Designing a nanobody against an archaeal DUF2240 protein

The target is a DUF2240 family protein from Archaea, possibly a single domain of it: MFHLDQEKRYLVALPFKKRGKSSLKISDFIFALSLDMKWGPPEKVRALLMEAENEGLVRIDGDVVYSNADIEIPVGFKPAPVEGIFERAVRMISSKTGMSRKEIIAMINERQDSLQRLVELDVVALLVARELEIDVSDMAREAYQSLISSASRKAA

The starting nanobody, numbered sequentially along its chain, is: QVQLQESGGGLVQPGGSLRLSCAASGRTSGIIIVSWFRQAPGKEREFVAVASVRLGTTFYADSVQGRFTVSRDDAKNTVYLQMNSLKPEDTAVYYCAINIRDSYGDTYLYWGQGTQVTVSS

Predicted structure:
Amino acid sequence: MFHLDQEKRYLVALPFKKRGKSSLKISDFIFALSLDMKWGPPEKVRALLMEAENEGLVRIDGDVVYSNADIEIPVGFKPAPVEGIFERAVRMISSKTGMSRKEIIAMINERQDSLQRLVELDVVALLVARELEIDVSDMAREAYQSLISSASRKAA
Amino acid sequence: QVQLQESGGGLVQPGGSLRLSCAASGRTSGIIIVSWFRQAPGKEREFVAVASVRLGTTFYADSVQGRFTVSRDDAKNTVYLQMNSLKPEDTAVYYCAINIRDSYGDTYLYWGQGTQVTVSS
């Protein structure tokens, strides 16, 4: 069964093609997708790399990722950005309540402070969204899966 | 269809108090969130207060925390904003807003017409 769709396969190949290399430091790979291309936050890029390694598309050895495939990328390919849990919660609160992004972030920060800053910001955002009657079931499931994957890896 | 009408605005001196009311009429079943916003001349609309109807949770903007209190009278289908220790920077048109969830689970945001609050000596 396939774990990566074709768009993700192109996405994994892009940093290698743009640098003209078959290997990159993991930090450079993350920087390329997260900062240069603004595809998504570093955690989403790390998840993509784990999926790619599980599929055999790349091999990770220490802090270096090796490309195992020569994938032809369509001319003009531009991946759709991935919105993180925090940003998605903020957008949904804004859409439902009419509050601005700045106002919602202030509200989330205040709640995080009241929780003694012991709760991850993504989780605090989901708690605030739930208190405002937003259905957070899908986002909560996604956040849980991300935490389990991060804890299992114990990567930097 | 839902209609919101604010009242209770007016002219007050600094340090004074006002109580705004927001009466909801029409198809008012399914209200889940009640909110207050304000807009001063030349400024963007800003959040003042929000309350979850079912959970009773409230949030206030930092600028009004400790001075303003939202409450409800469910028998009258009315929401209140108690404004104490008023300052000139509280001068604005105040709007009530509500979210209604319909039987299909979709939510809709309705706005009132606004009531003017002026804090001036």

All structures and binding effects described here are computed, not measured.

What happens with V to F at position 50? This CDR2 valine packs against the target's helical L132. The variant is predicted to bind far more weakly than the starting design. No reliable pose emerges, and the ring may be too bulky for this spot.

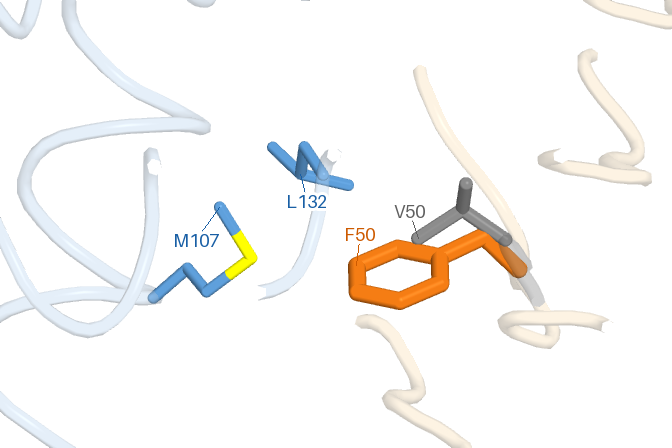
V to F at position 50 near target M107 and L132, with the old side chain gray, the new one orange and target residues blue. Dashes in these pictures mark polar contacts in a single prediction; the description keeps to bonds found in a majority of the models.

How about F to M at position 59 with N to K at position 99? In CDR2, F59 lies against target M107, R111, E131 and L132, while N99 in CDR3 hydrogen bonds to the backbone of target K96. The pair comes out far behind in the prediction, with no dependable pose. Losing the broad ring could be responsible, as could placing one lysine near another.

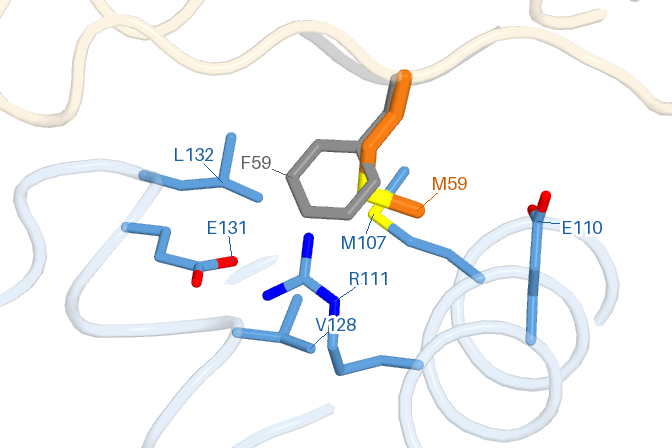
F to M at position 59, overlaid on the earlier pose, with target M107, R111, E131 and L132.

What follows from F to E at position 59 and L to D at position 109? F59 covers that same helical patch, and L109 in CDR3 only grazes target K96, T97 and G98. Predicted binding is much weaker, and the complex cannot be placed with confidence. A carboxylate probably suits the greasy M107 and L132 poorly, though the aspartate may contribute.

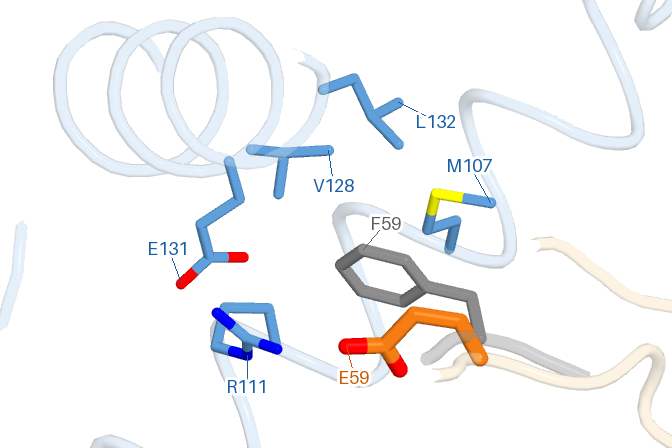
F to E at position 59, overlaid on the earlier pose, with target M107, R111, E131 and L132.

What of T to Y at position 57 with F to I at position 59? Both sit in CDR2 and touch target E131, with F59 also reaching M107, R111 and L132. This variant falls far behind in the prediction and has no trustworthy pose. Isoleucine may not replace a flat ring despite being hydrophobic, or tyrosine may crowd its neighbors.

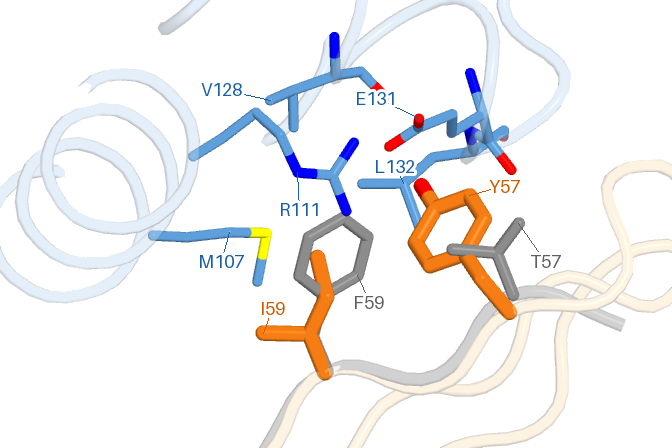
T to Y at position 57 and F to I at position 59, overlaid on the earlier pose, with target M107, R111, E131 and L132.

What does V to G at position 50 do? It removes the side chain resting on target L132. The nanobody is predicted to bind much more weakly, again without a settled pose. Glycine probably leaves a gap and loosens the strand. Together with the phenylalanine result, this suggests a site that needs a modestly sized side chain.

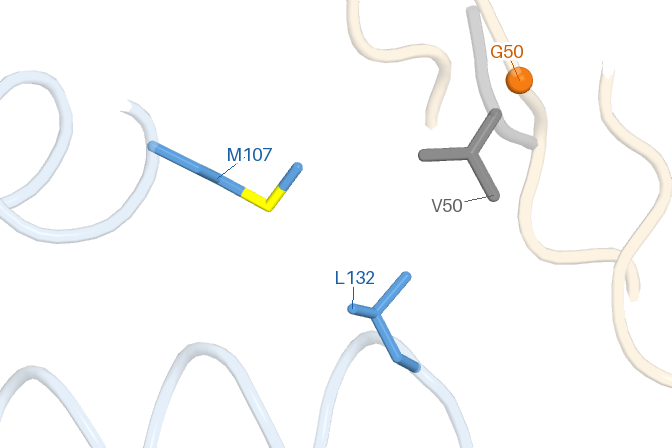
V to G at position 50, overlaid on the earlier pose, with target M107 and L132.

How does T to N at position 57 fare on its own? The threonine packs against target E131. This variant is predicted to bind more tightly and becomes the running best. N57 keeps the packing and adds a hydrogen bond to the E131 backbone, probably because its amide reaches farther than the threonine hydroxyl. Nearby, the binder's I33 gains target T97 and I134, and S52 settles against L132. The target's E133 loses its hydrogen bond from S52 and its packing with R54.

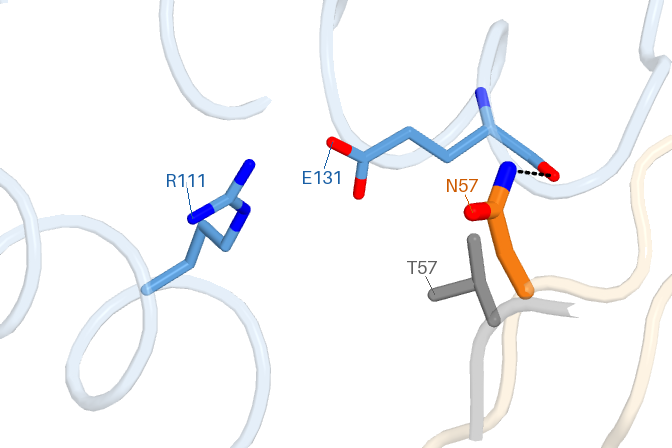
T to N at position 57, with target R111 and E131.

With N57 in place, what about I to Y at position 33 and S to A at position 52? I33 in CDR1 packs against target T97, L132 and I134. S52 in CDR2 hydrogen bonds to the backbone of target E131 and touches L132 and E133. The prediction puts the variant far behind the running best and offers no convincing pose. Tyrosine may overfill a snug site, and alanine lacks serine's hydrogen-bonding hydroxyl, so either could be the cause.

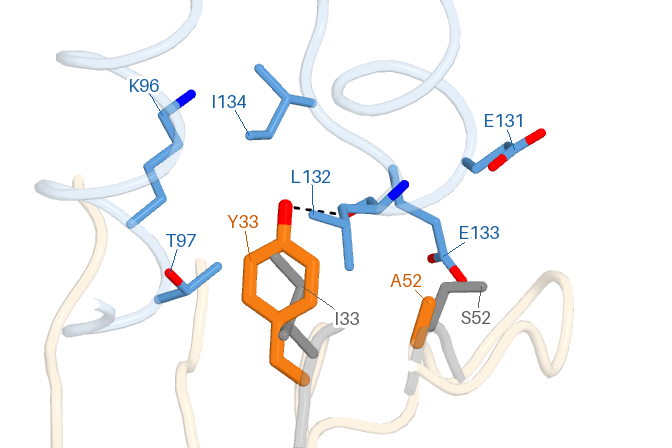
I to Y at position 33 and S to A at position 52, with target K96, T97 and E131 through I134.

What comes of I to T at position 32 and R to H at position 54? I32 in CDR1 just brushes E133, on a target loop. R54 in CDR2 forms a salt bridge with that glutamate and bonds to it through its own backbone. The pair comes out ahead in the prediction, and both substitutions join N57 in the running best. H54 keeps the backbone bond and trades the salt bridge for a hydrogen bond and packing. T32 still only brushes E133, while the binder's I33 gains target K96. A compact ring may fit this glutamate better than a long arginine, but neither substitution is tested alone.

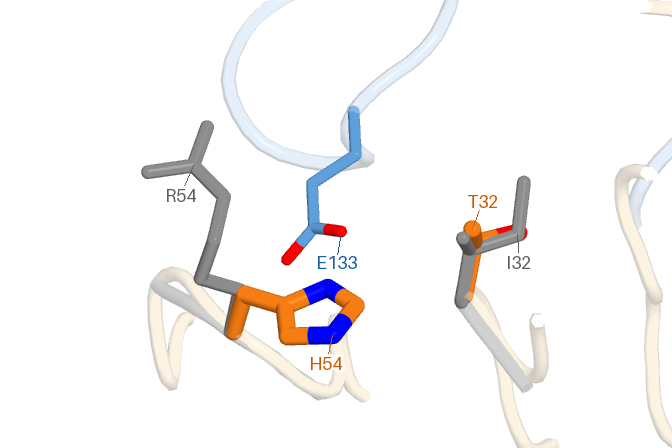
I to T at position 32 and R to H at position 54, with target E133.

Does R to N at position 101 make a difference? This CDR3 arginine hydrogen bonds to the backbone of target E133. Predicted binding is about the same, so the running best stands. N101 only grazes target K96, and the binder's N99 loses its bond to the K96 backbone. These polar contacts seem to add little net benefit, perhaps because water can replace them.

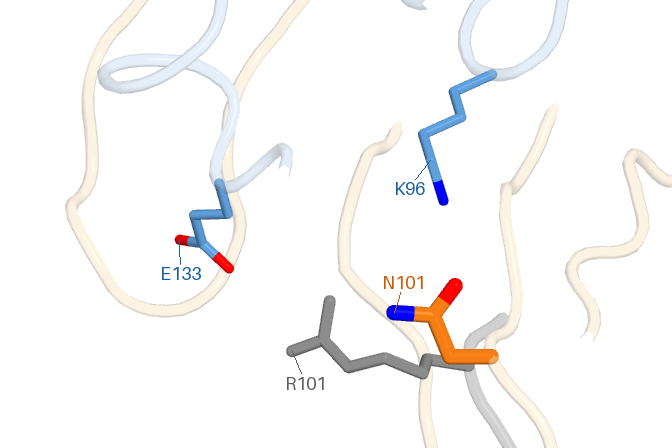
R to N at position 101, with target K96 and E133.

What is the effect of L to G at position 55 with T to K at position 107? L55 in CDR2 packs against target E131 and E133, and its backbone bonds to E133. The binder's T107, in CDR3, hydrogen bonds to target K96. The variant is predicted to bind more weakly. G55 retains the backbone bond but none of the packing. K107 touches K96, but brings a like charge in place of the hydrogen bond. Both changes plausibly cost more than the binder's V50 recovers by reaching target T97.

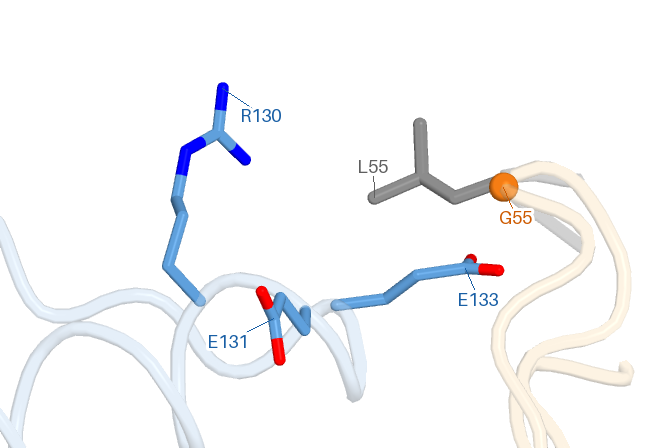
L to G at position 55, with target R130, E131 and E133.

How do S to H at position 35 and H to K at position 54 perform? S35, at the end of CDR1, hydrogen bonds to the backbone of target T97, and H54 both packs against and bonds to target E133. They come out far behind in the prediction, leaving the pose uncertain. Histidine may be too large for serine's close approach to the backbone. Lysine could pair with E133 but gives up the ring, and the two effects cannot be separated.

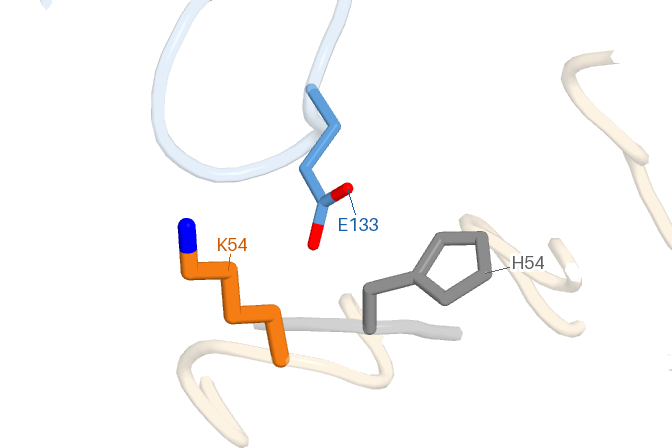
H to K at position 54, with target E133.

What if leucine and phenylalanine trade places, with L to F at position 55 and F to L at position 59? L55 rests on target E131 and E133, and F59 now spans target M107, V128, E131 and L132. The swap is predicted to bind more weakly. F55 keeps only its packing on E133, and L59 reaches just M107 and L132. The binder's S52 shifts its hydrogen bond from E131 to E133, and T32 gains one to target K96. Thinner coverage around E131 is a likely reason, suggesting that shape matters as well as hydrophobicity.

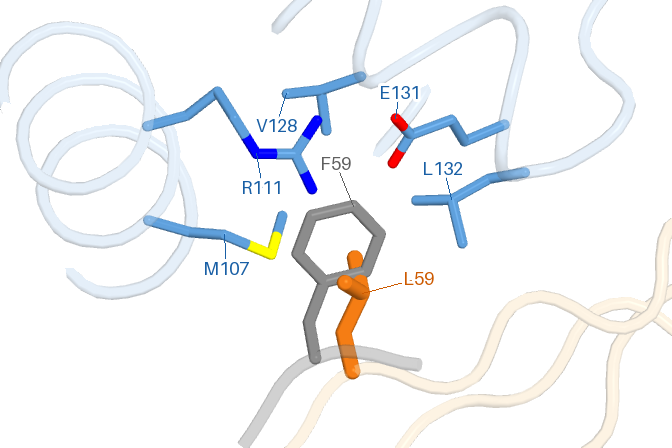
F to L at position 59, with target M107, R111, V128, E131 and L132.

What about R to S at position 101? This removes the long side chain that reaches the backbone of target E133. The prediction is essentially unchanged, and R101 stays. Serine makes no lasting contact, and the binder's I33 slips off target I134. As with asparagine, the arginine's bond looks dispensable.

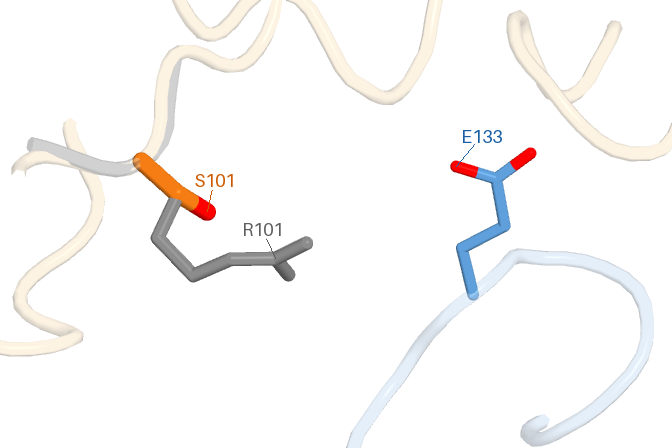
R to S at position 101, with target E133.

Where do V to R at position 53 and L to S at position 109 lead? V53 in CDR2 bonds to target E133 through its backbone, and L109 now packs against target T97. Predicted binding is far weaker. The nanobody adopts a different pose, in which R53 has no stable partner and S109 grazes target I60 and D61. Valine may help shape CDR2, or leucine may help seat CDR3.

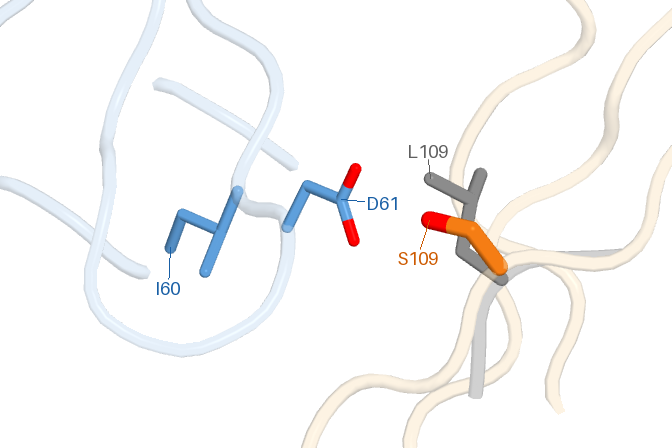
L to S at position 109, with the old binder overlaid on the new pose beside target I60 and D61.

What about V to M at position 53 and L to T at position 109? Again the original residues supply a backbone bond to target E133 and packing on target T97. This pair lands far behind in the prediction. M53 keeps the bond, but T109 merely skims target K96. The binder's I33 and N99 stop packing on K96, and W111 leaves target G98, although T32 gains packing on E133. The shorter residue at 109 may loosen the hold on this stretch, but a role for methionine cannot be excluded.

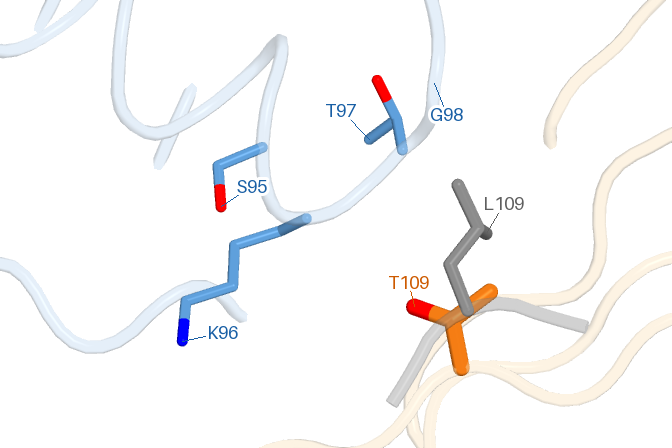
L to T at position 109, with target S95, K96, T97 and G98.

What results from S to P at position 52 with N to R at position 99? S52 hydrogen bonds to the backbone of target E131, and N99 to that of target K96. The variant is predicted to bind more weakly. Proline packs along target E131 through E133 but cannot donate a hydrogen bond. R99 still touches K96 and bonds to the E133 backbone instead. The binder's I33 loses target K96, T97 and I134, and its E46 approaches the like-charged target E103. These changes probably outweigh new packing on target M99 and M107.

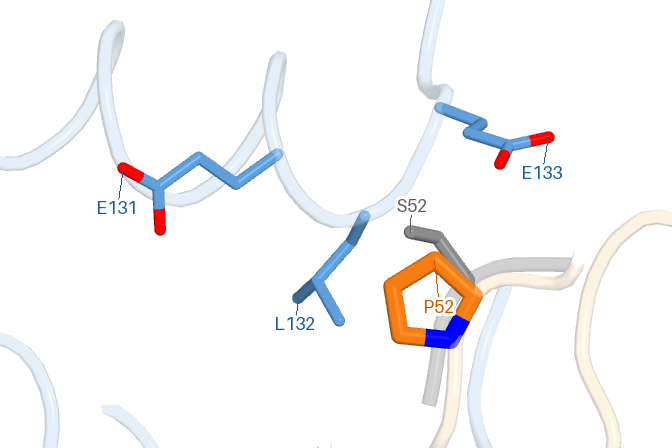
S to P at position 52, with target E131, L132 and E133.

Does S to D at position 29 matter? This CDR1 serine has no persistent contact with the target. The variant comes out level in the prediction and is not kept. Aspartate finds no partner either, so its charge is probably too distant to count.

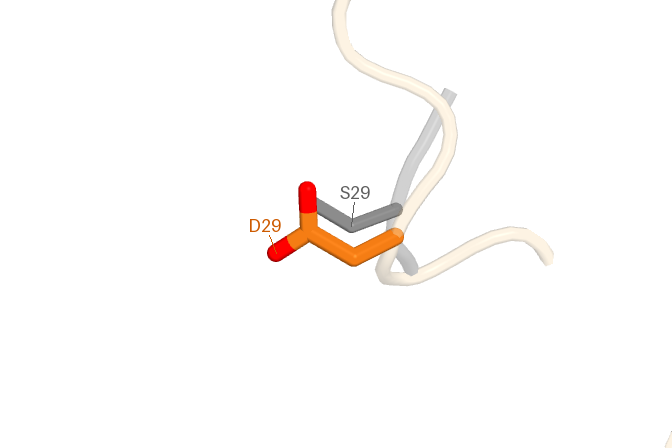
S to D at position 29, with no target residue close enough to be drawn.

How does R to Y at position 101 compare? The arginine being replaced bonds to the backbone of target E133. Predicted binding hardly changes, and the running best is retained. Tyrosine only skims target E133 and D135. With asparagine, serine and tyrosine all tolerated, this position probably lies at a forgiving edge of the interface.

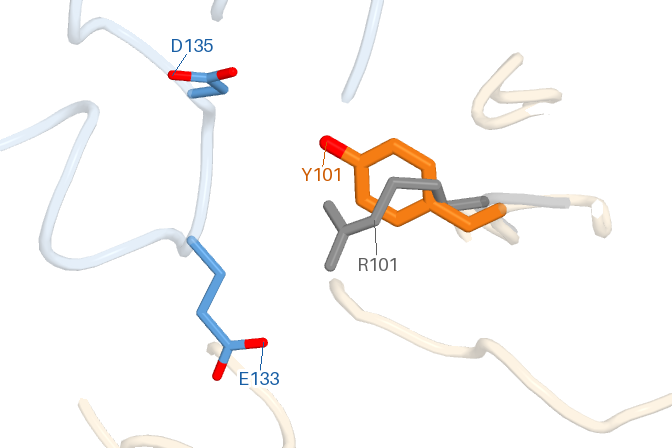
R to Y at position 101, with target E133 and D135.

The best design overall carries I to T at position 32, R to H at position 54 and T to N at position 57. It is predicted to bind far more tightly than the start, with moderate confidence in the modelled interface.

Its sequence is: QVQLQESGGGLVQPGGSLRLSCAASGRTSGITIVSWFRQAPGKEREFVAVASVHLGNTFYADSVQGRFTVSRDDAKNTVYLQMNSLKPEDTAVYYCAINIRDSYGDTYLYWGQGTQVTVSS

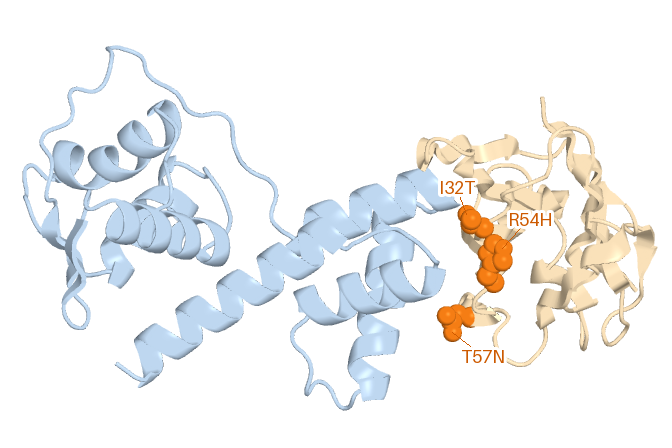
The whole final complex, with the target pale blue, the binder pale orange and side chains that differ from the start as orange spheres.

The predictions favor a binder that fits hydrophobic side chains around the target's L132 and lines E131 and E133 with hydrogen bonds. On the binder, that means a modest valine at 50, isoleucine at 33, leucine at 55 and a broad phenylalanine at 59, supported by compact polar groups at S52, H54 and N57. The evidence is most direct at 50 and 57, where substitutions are tested alone. Every variant lacking F59 falls behind in the prediction, though each carries a second change.

The target's K96 to M99 stretch provides another modelled foothold. It takes hydrogen bonds from the binder's S35, N99 and T107, and packing from L109 and the framework's F37, F47 and W111. Positions 29 and 101 appear tolerant. The predictions argue against bulk or glycine at 50, and, less directly, against crowding 33 or 35, replacing V53, shortening L109 or adding positive charge beside the target's K96.